A target helix lined with leucine, isoleucine and valine offers a binder few polar groups to steer by, so recognition has to come largely from the fit of one greasy surface against another. That is the problem posed by this site on a DUF5808 domain-containing protein from an Acidimicrobiia bacterium. Lysines sit at one end of the helix, and nearby loops add aromatic rings and arginines. All structures and binding effects described here are computed predictions, and none has been measured.

The target sequence is: MRTTARTDKKSRSGNWKPLKILALGLVIAAVIKELRLPQEERTWHGALGGFVPYDFRMPTMDKVKHTFWDPEGSIIVDRVFGVGWTINLGAVVAKVRSLAG

The starting design, a minibinder of 71 residues, is: NEEEEERLMDEIIRIIVRAFASILDRAPKSGPDARIVRAAILIALSELRELASDDDESLHELIDEVERRAA

This is the structural model for those sequences.
Amino acid sequence: MRTTARTDKKSRSGNWKPLKILALGLVIAAVIKELRLPQEERTWHGALGGFVPYDFRMPTMDKVKHTFWDPEGSIIVDRVFGVGWTINLGAVVAKVRSLAG
Amino acid sequence: NEEEEERLMDEIIRIIVRAFASILDRAPKSGPDARIVRAAILIALSELRELASDDDESLHELIDEVERRAA
């Protein structure tokens, strides 16, 4: 029995580790940025370098729903919690409906 | 050298876990800011545990220790 299966592609799904590690490094950077601010100025949301958004505030169900289902919003939106961006499925569905007629 | 890449990733994970431990030591100990820092660390540790090799016992012990301190 030979291991000729193309499991290499599935093994390479673990190649997302460097991206996840980078994201965790950005979490460290964002936490440090906020801790360097005076306590009165800490909001626990903002952007790293004015570009990569972060938000560590407690998410509410309404924010989660609105982030993932806003048909009139952008397809790419800030993550509800953490660093970076996510997909607004409501906007994707709206786009797909408009293309389908 | 996939085994060597896994060991390298475990070493990087170890550095990150130590960085979170350092943040935890220096952050506010109580109040809303403390809760945010601990929550962020606990979520990050959950991700790091999934990324860590099962056979690196010292790394999992370190993750568990920092998790206990953040809880």

Two binder helices meet the target. From helix 1, M9, I12, I16, F20 and I23 cover the target's P18, I21, V27, I28 and I32. From helix 2, L48 and L51 lie against the target's L24, K17 and K20, while I43 reaches its F81. The binder's D33, I36 and V37 gather around target W44, with D33 hydrogen bonding to that tryptophan and forming a salt bridge to target R42. Each mutant is made from the best design so far, the working design, and compared with it.

The first mutant changes I to L at position 16, in helix 1, and its predicted affinity is far higher. The isoleucine touches target I21 and I28, whereas the leucine keeps only I28. Its neighbours, however, become engaged: binder I13 now meets target I21, and binder A19 meets target I28. Leucine has the same volume without a branch next to the backbone, which may let the helix settle more closely. L16 is carried forward.

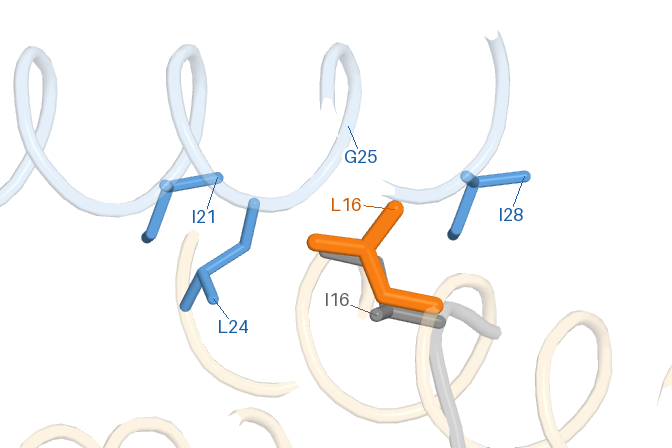
I to L at position 16, with the old side chain in gray, the new one in orange, and target I21, L24, G25 and I28 in blue. The close-ups each come from a single predicted structure, whose polar contacts are dashed; the text goes by what most predictions agree on, which may be fewer bonds.

On helix 2, I to R at position 36 scores far below the working design. Both side chains rest against target W44, so the arginine finds no new partner. The likely cost is that of bringing a flexible, charged group into an aromatic patch with nothing to compensate for it.

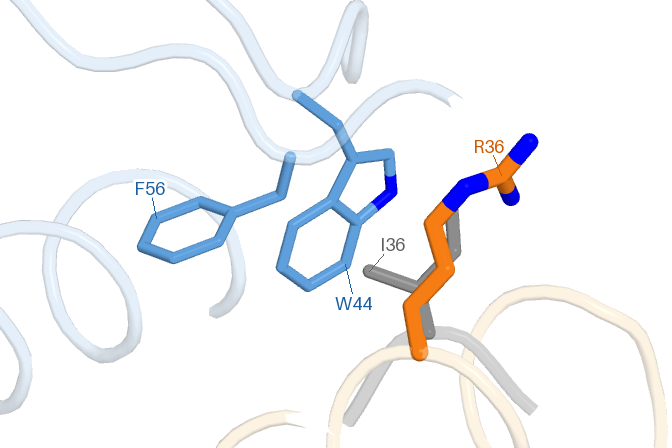
I to R at position 36, beside target W44 and F56.

With I to F at position 36, predicted affinity is far lower. Isoleucine lies against target W44, but the phenylalanine mutant cannot be placed reliably on the target, leaving no new contacts to interpret. A rigid ring may be the wrong shape here, and hydrophobicity alone appears insufficient.

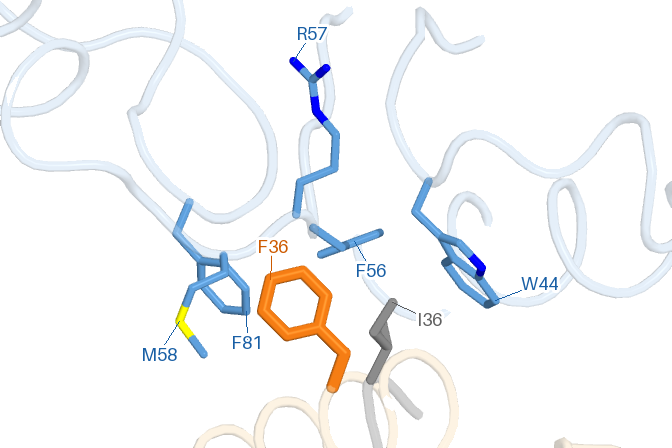
I to F at position 36, with target W44, F56, R57, M58 and F81.

Combining L to A at position 16 with I to F at position 23 gives a mutant that scores far below the working design. These helix 1 residues ordinarily share target I28, with binder I23 also covering target V31 and I32. No dependable binding geometry emerges for the mutant. One substitution could leave a hollow and the other cause crowding, but their effects cannot be separated.

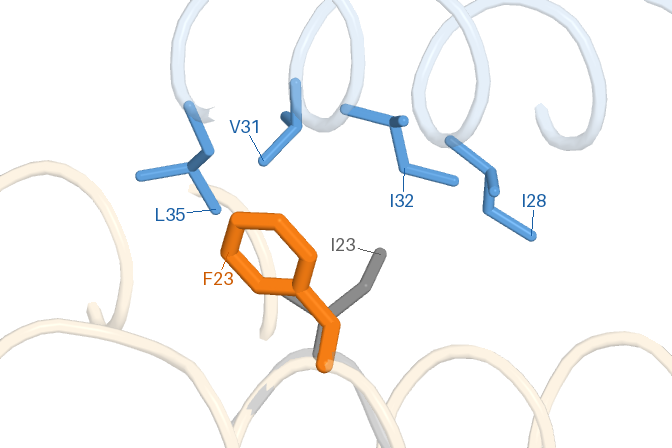
I to F at position 23, overlaid on the earlier design's pose, near target I28, V31, I32 and L35.

For A to S at position 44, in helix 2, predicted affinity is higher. The alanine only grazes target L24, and the serine brushes both L24 and V27. Such light contact does not really explain the gain, although a hydroxyl may add about as much bulk as this spot comfortably takes. S44 joins L16 in the working design.

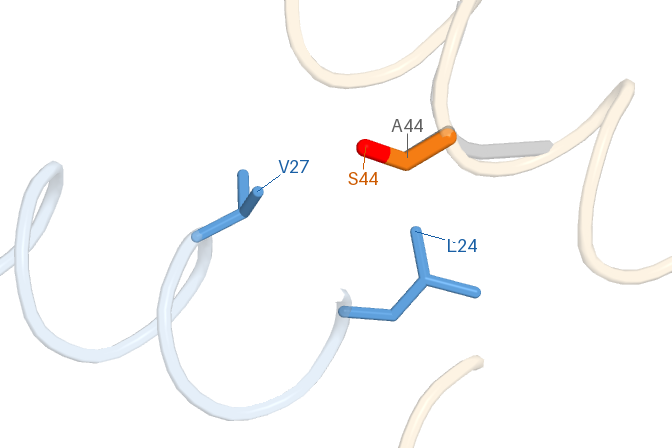
A to S at position 44, opposite target L24 and V27.

Made again with S44 present, I to R at position 36 scores below the working design. As before, arginine takes over the isoleucine's contact with target W44 and adds nothing else. The serine, about two helical turns away, evidently does not make the exchange worthwhile.

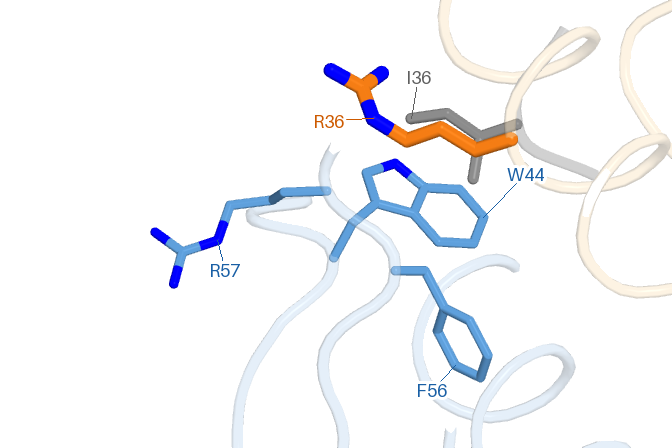
I to R at position 36, alongside target W44, F56 and R57.

Farther along helix 2, L to K at position 48 lowers predicted affinity. The lysine retains the leucine's contact with target L24 and reaches target K20, but its positive charge lies close to target R79. Packing shifts elsewhere too: binder L16 picks up target L24 and G25, and binder F20 also reaches L24, while binder I23 and E47 lose target I28 and L24, respectively. Repulsion in this basic neighbourhood plausibly outweighs the added contacts.

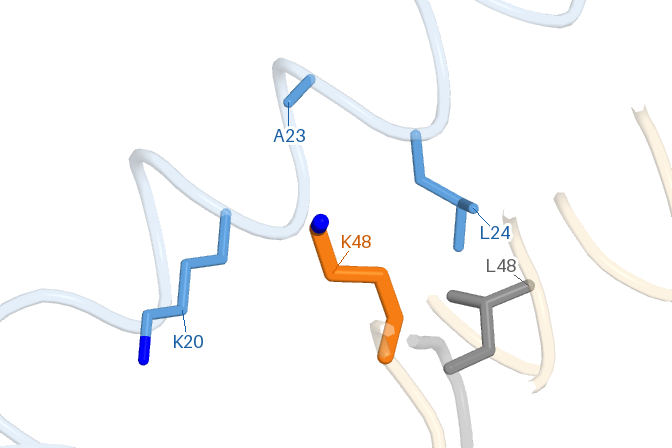
L to K at position 48, with the old binder superposed on the new pose, near target K20, A23 and L24.

A mutant carrying L to V at position 16 and A to S at position 19 scores below the working design. Both helix 1 positions touch target I28 before and after, so the contacts do not account for the decline. Valine is shorter and branches near the backbone, and serine puts a hydroxyl against hydrocarbon. Either could be responsible.

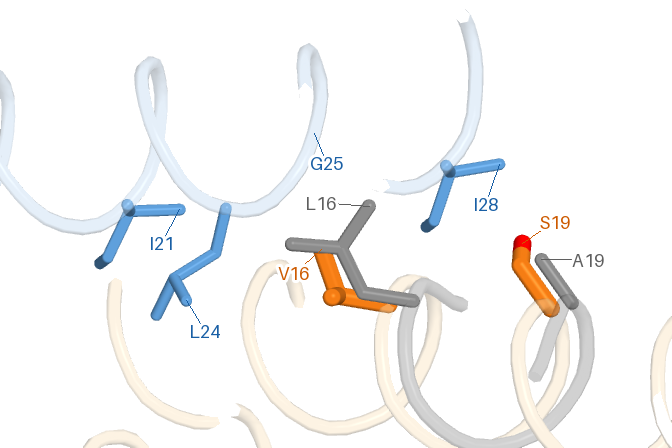
L to V at position 16 and A to S at position 19, facing target I21, L24, G25 and I28.

When the substitution is L to G at position 16, predicted affinity is far lower. Glycine hardly reaches target I28, and the loss spreads along helix 1: binder M9, F20 and I23 let go of target K17, V27 and I28, respectively. Removing the side chain and loosening the backbone probably unseats the helix, which suggests that leucine supports more than its own contact.

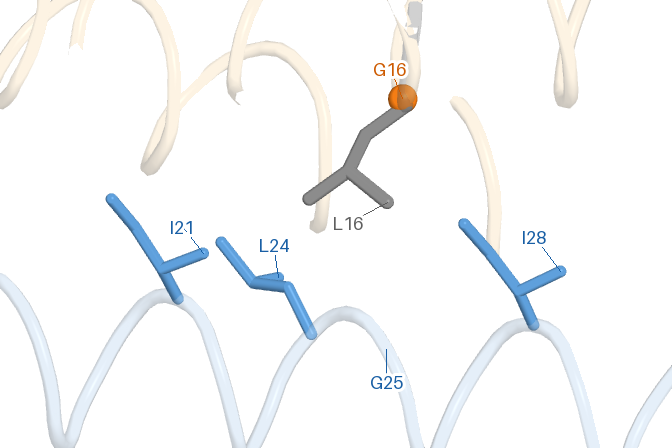
L to G at position 16, across from target I21, L24, G25 and I28.

Together, I to D at position 36 and L to D at position 51 score far below the working design. Binder I36 normally covers target W44, while L51 lies along target K17 and K20 and makes a backbone hydrogen bond to K17. The mutant's placement is too uncertain to read. Aspartate might seem a natural partner for lysines, but both substitutions strip nonpolar surface from helix 2, and the blame cannot be assigned to just one.

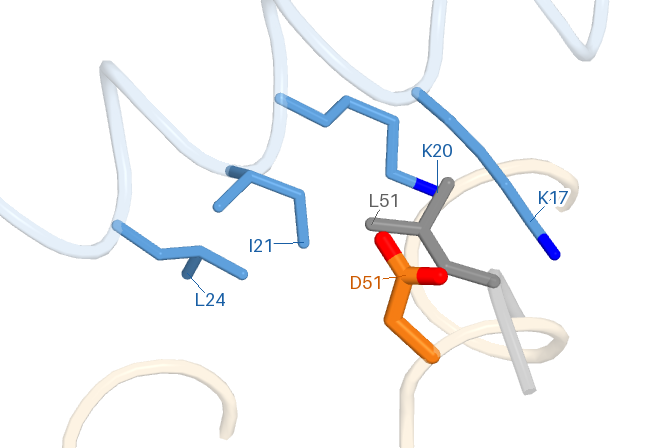
L to D at position 51, among target K17, K20, I21 and L24.

Changing I to M at position 36 makes predicted affinity far lower. Methionine keeps the contact with target W44 and extends to F56, so the contacts offer no explanation. Its flexible chain may cost more to hold in place than the compact isoleucine does. Touching more of the target need not mean fitting it better.

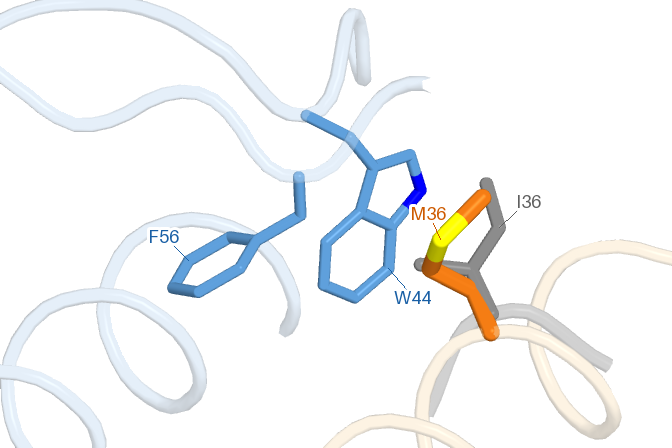
I to M at position 36, next to target W44 and F56.

The mutant with S to D at position 44 scores below the working design. Aspartate presses against target L24 and V27, which serine only skims. On helix 1, L16 gains target G25, but binder F20 and I23 lose target V27 and I28, respectively. A carboxylate is expensive to dehydrate against aliphatic groups, and its extra bulk may also shift the neighbouring helix.

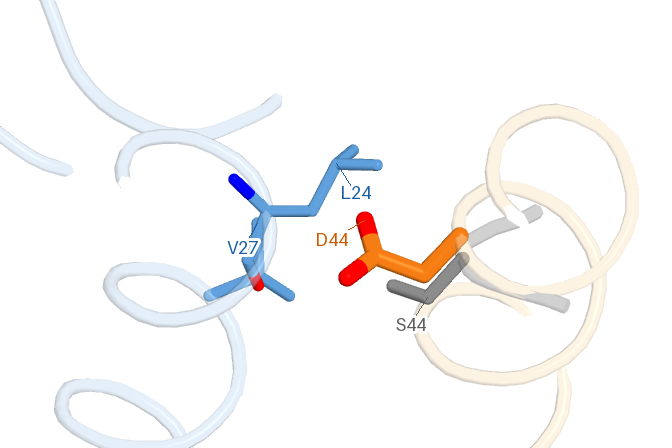
S to D at position 44, with target L24 and V27.

Pairing S to Y at position 44 with E to Y at position 47 yields a far lower predicted affinity. In the working design, S44 sits lightly over target L24 and V27, and E47 leans on L24. The double tyrosine mutant has no trustworthy modelled arrangement. Two large rings a turn apart may hold helix 2 off the target, though neither is tested alone.

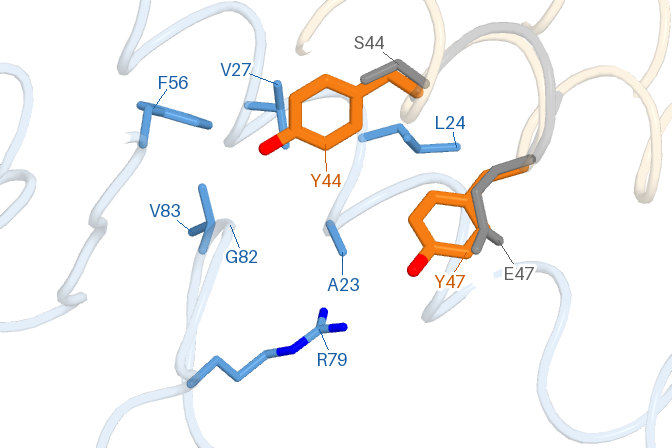
S to Y at position 44 and E to Y at position 47, overlaid on the earlier design's pose, with target residues including L24, V27, F56 and R79.

With S to V at position 44, the mutant scores far below the working design. Valine makes fuller contact with target L24 and V27, and binder E47 gains a salt bridge to target K20. Meanwhile binder M9, A19 and F20 lose target K17, I28 and V27, respectively. Since both a charged and a nonpolar replacement disturb helix 1, size looks like the shared problem at position 44.

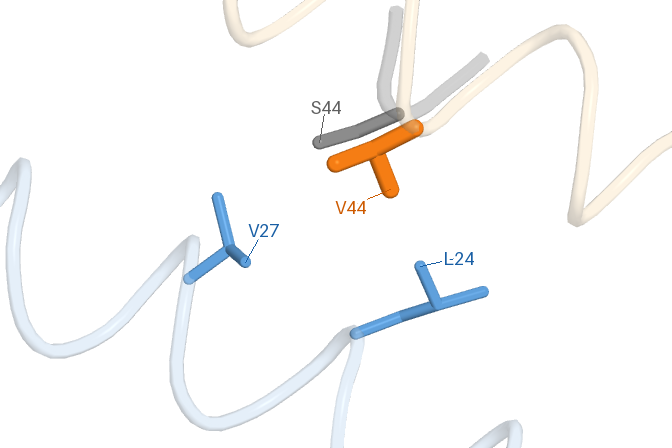
S to V at position 44, shown with target L24 and V27.

Near the start of helix 1, M to F at position 9 leaves predicted affinity essentially unchanged. The ring covers target K17, P18 and I21 just as methionine does, although binder I13 slips off I21. This end of the interface seems able to accommodate either hydrophobic shape. The working design keeps M9.

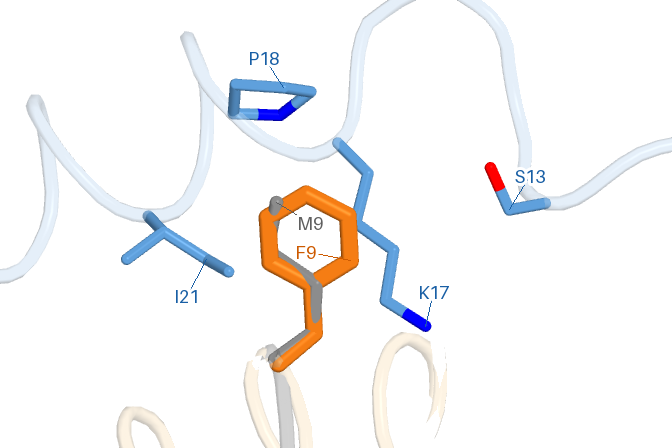
M to F at position 9, near target S13, K17, P18 and I21.

Making I to R at position 36 along with A to I at position 40 gives a higher predicted affinity. Both lie on helix 2. The alanine touches only target F56, whereas I40 spans target V31 and F56. R36 now lies against both target W44 and F56 and hydrogen bonds to the F56 backbone. Arginine alone scores below this same working design, so I40 makes the difference, perhaps by filling space between the target's helix and loop and steadying F56 for the hydrogen bond. Whether I40 would do as well without arginine is untested. Both substitutions are carried forward.

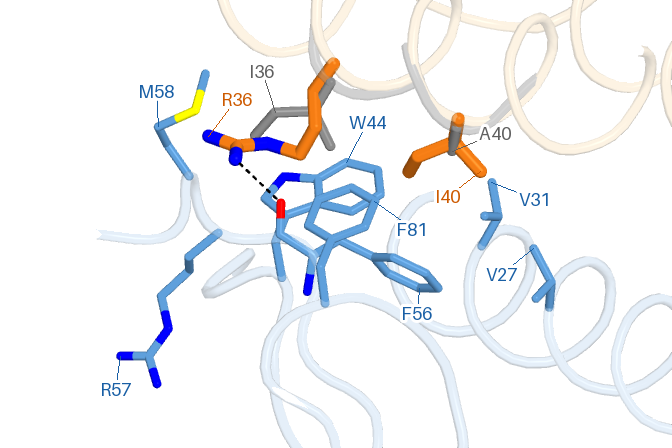
I to R at position 36 and A to I at position 40, with target residues including V31, W44, F56 and F81.

The combination of D to R at position 33 and L to S at position 51 scores far below the working design. It removes the carboxylate that pairs with target R42 and hydrogen bonds to W44, as well as the leucine lying along target K17 and K20. The prediction settles on no reliable complex. Arginine could repel R42, and serine offers little nonpolar surface, so either end of the helix 2 interface may be at fault.

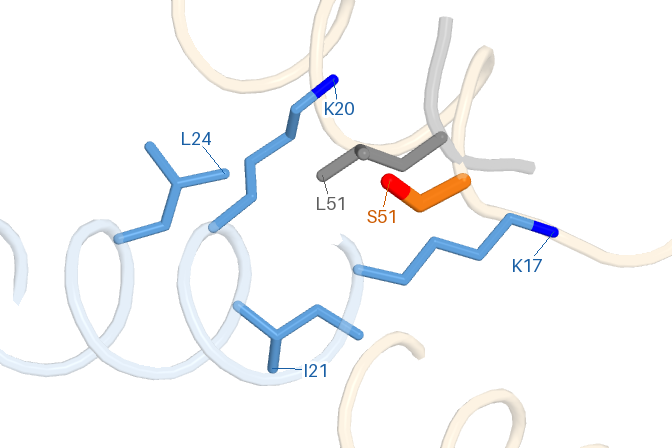
L to S at position 51, beside target K17, K20, I21 and L24.

The best design overall carries I to L at position 16, I to R at position 36, A to I at position 40 and A to S at position 44. Its predicted affinity is far higher than that of the starting design, and its interface is modelled with confidence.

Its sequence is: NEEEEERLMDEIIRILVRAFASILDRAPKSGPDARRVRAIILISLSELRELASDDDESLHELIDEVERRAA

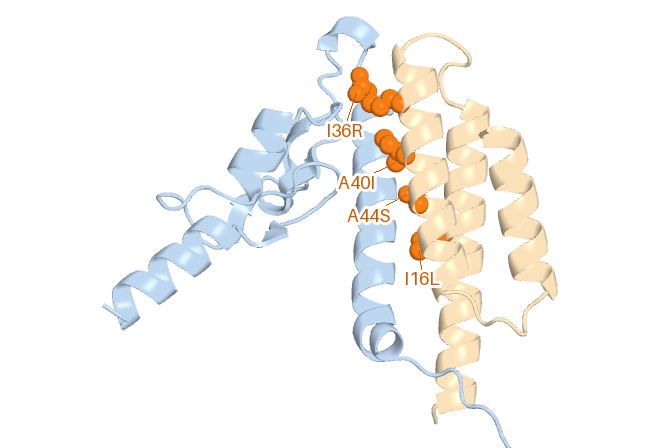
The whole final complex, with the target in pale blue, the binder in pale orange and the side chains that differ from the start as orange spheres.

For this target, the predictions favor a continuous nonpolar face on binder helix 1, with positions 9, 13, 16, 19, 20 and 23 following the target helix and converging on its I28. Leucine is preferred at position 16 over isoleucine or glycine, while position 9 accepts methionine or phenylalanine. On helix 2, position 44 is best kept small, with serine ahead of alanine, and leucine suits position 48 better than a lysine close to target R79. The best design also retains L51 along the target's lysines and D33 against its R42 and W44, although these are only ever changed alongside other positions.

At the target's aromatic loops, the favored arrangement is isoleucine at position 40 bridging target V31 and F56, together with arginine at position 36 reaching the F56 backbone, flanked by the nonpolar binder residues V37 and I43. With alanine at position 40, isoleucine at 36 is preferred to arginine, methionine or phenylalanine. The changes to avoid are those that thin the packing around target I28, add charge without a partner, or enlarge position 44, where closer local contact is predicted to come at the expense of the other helix.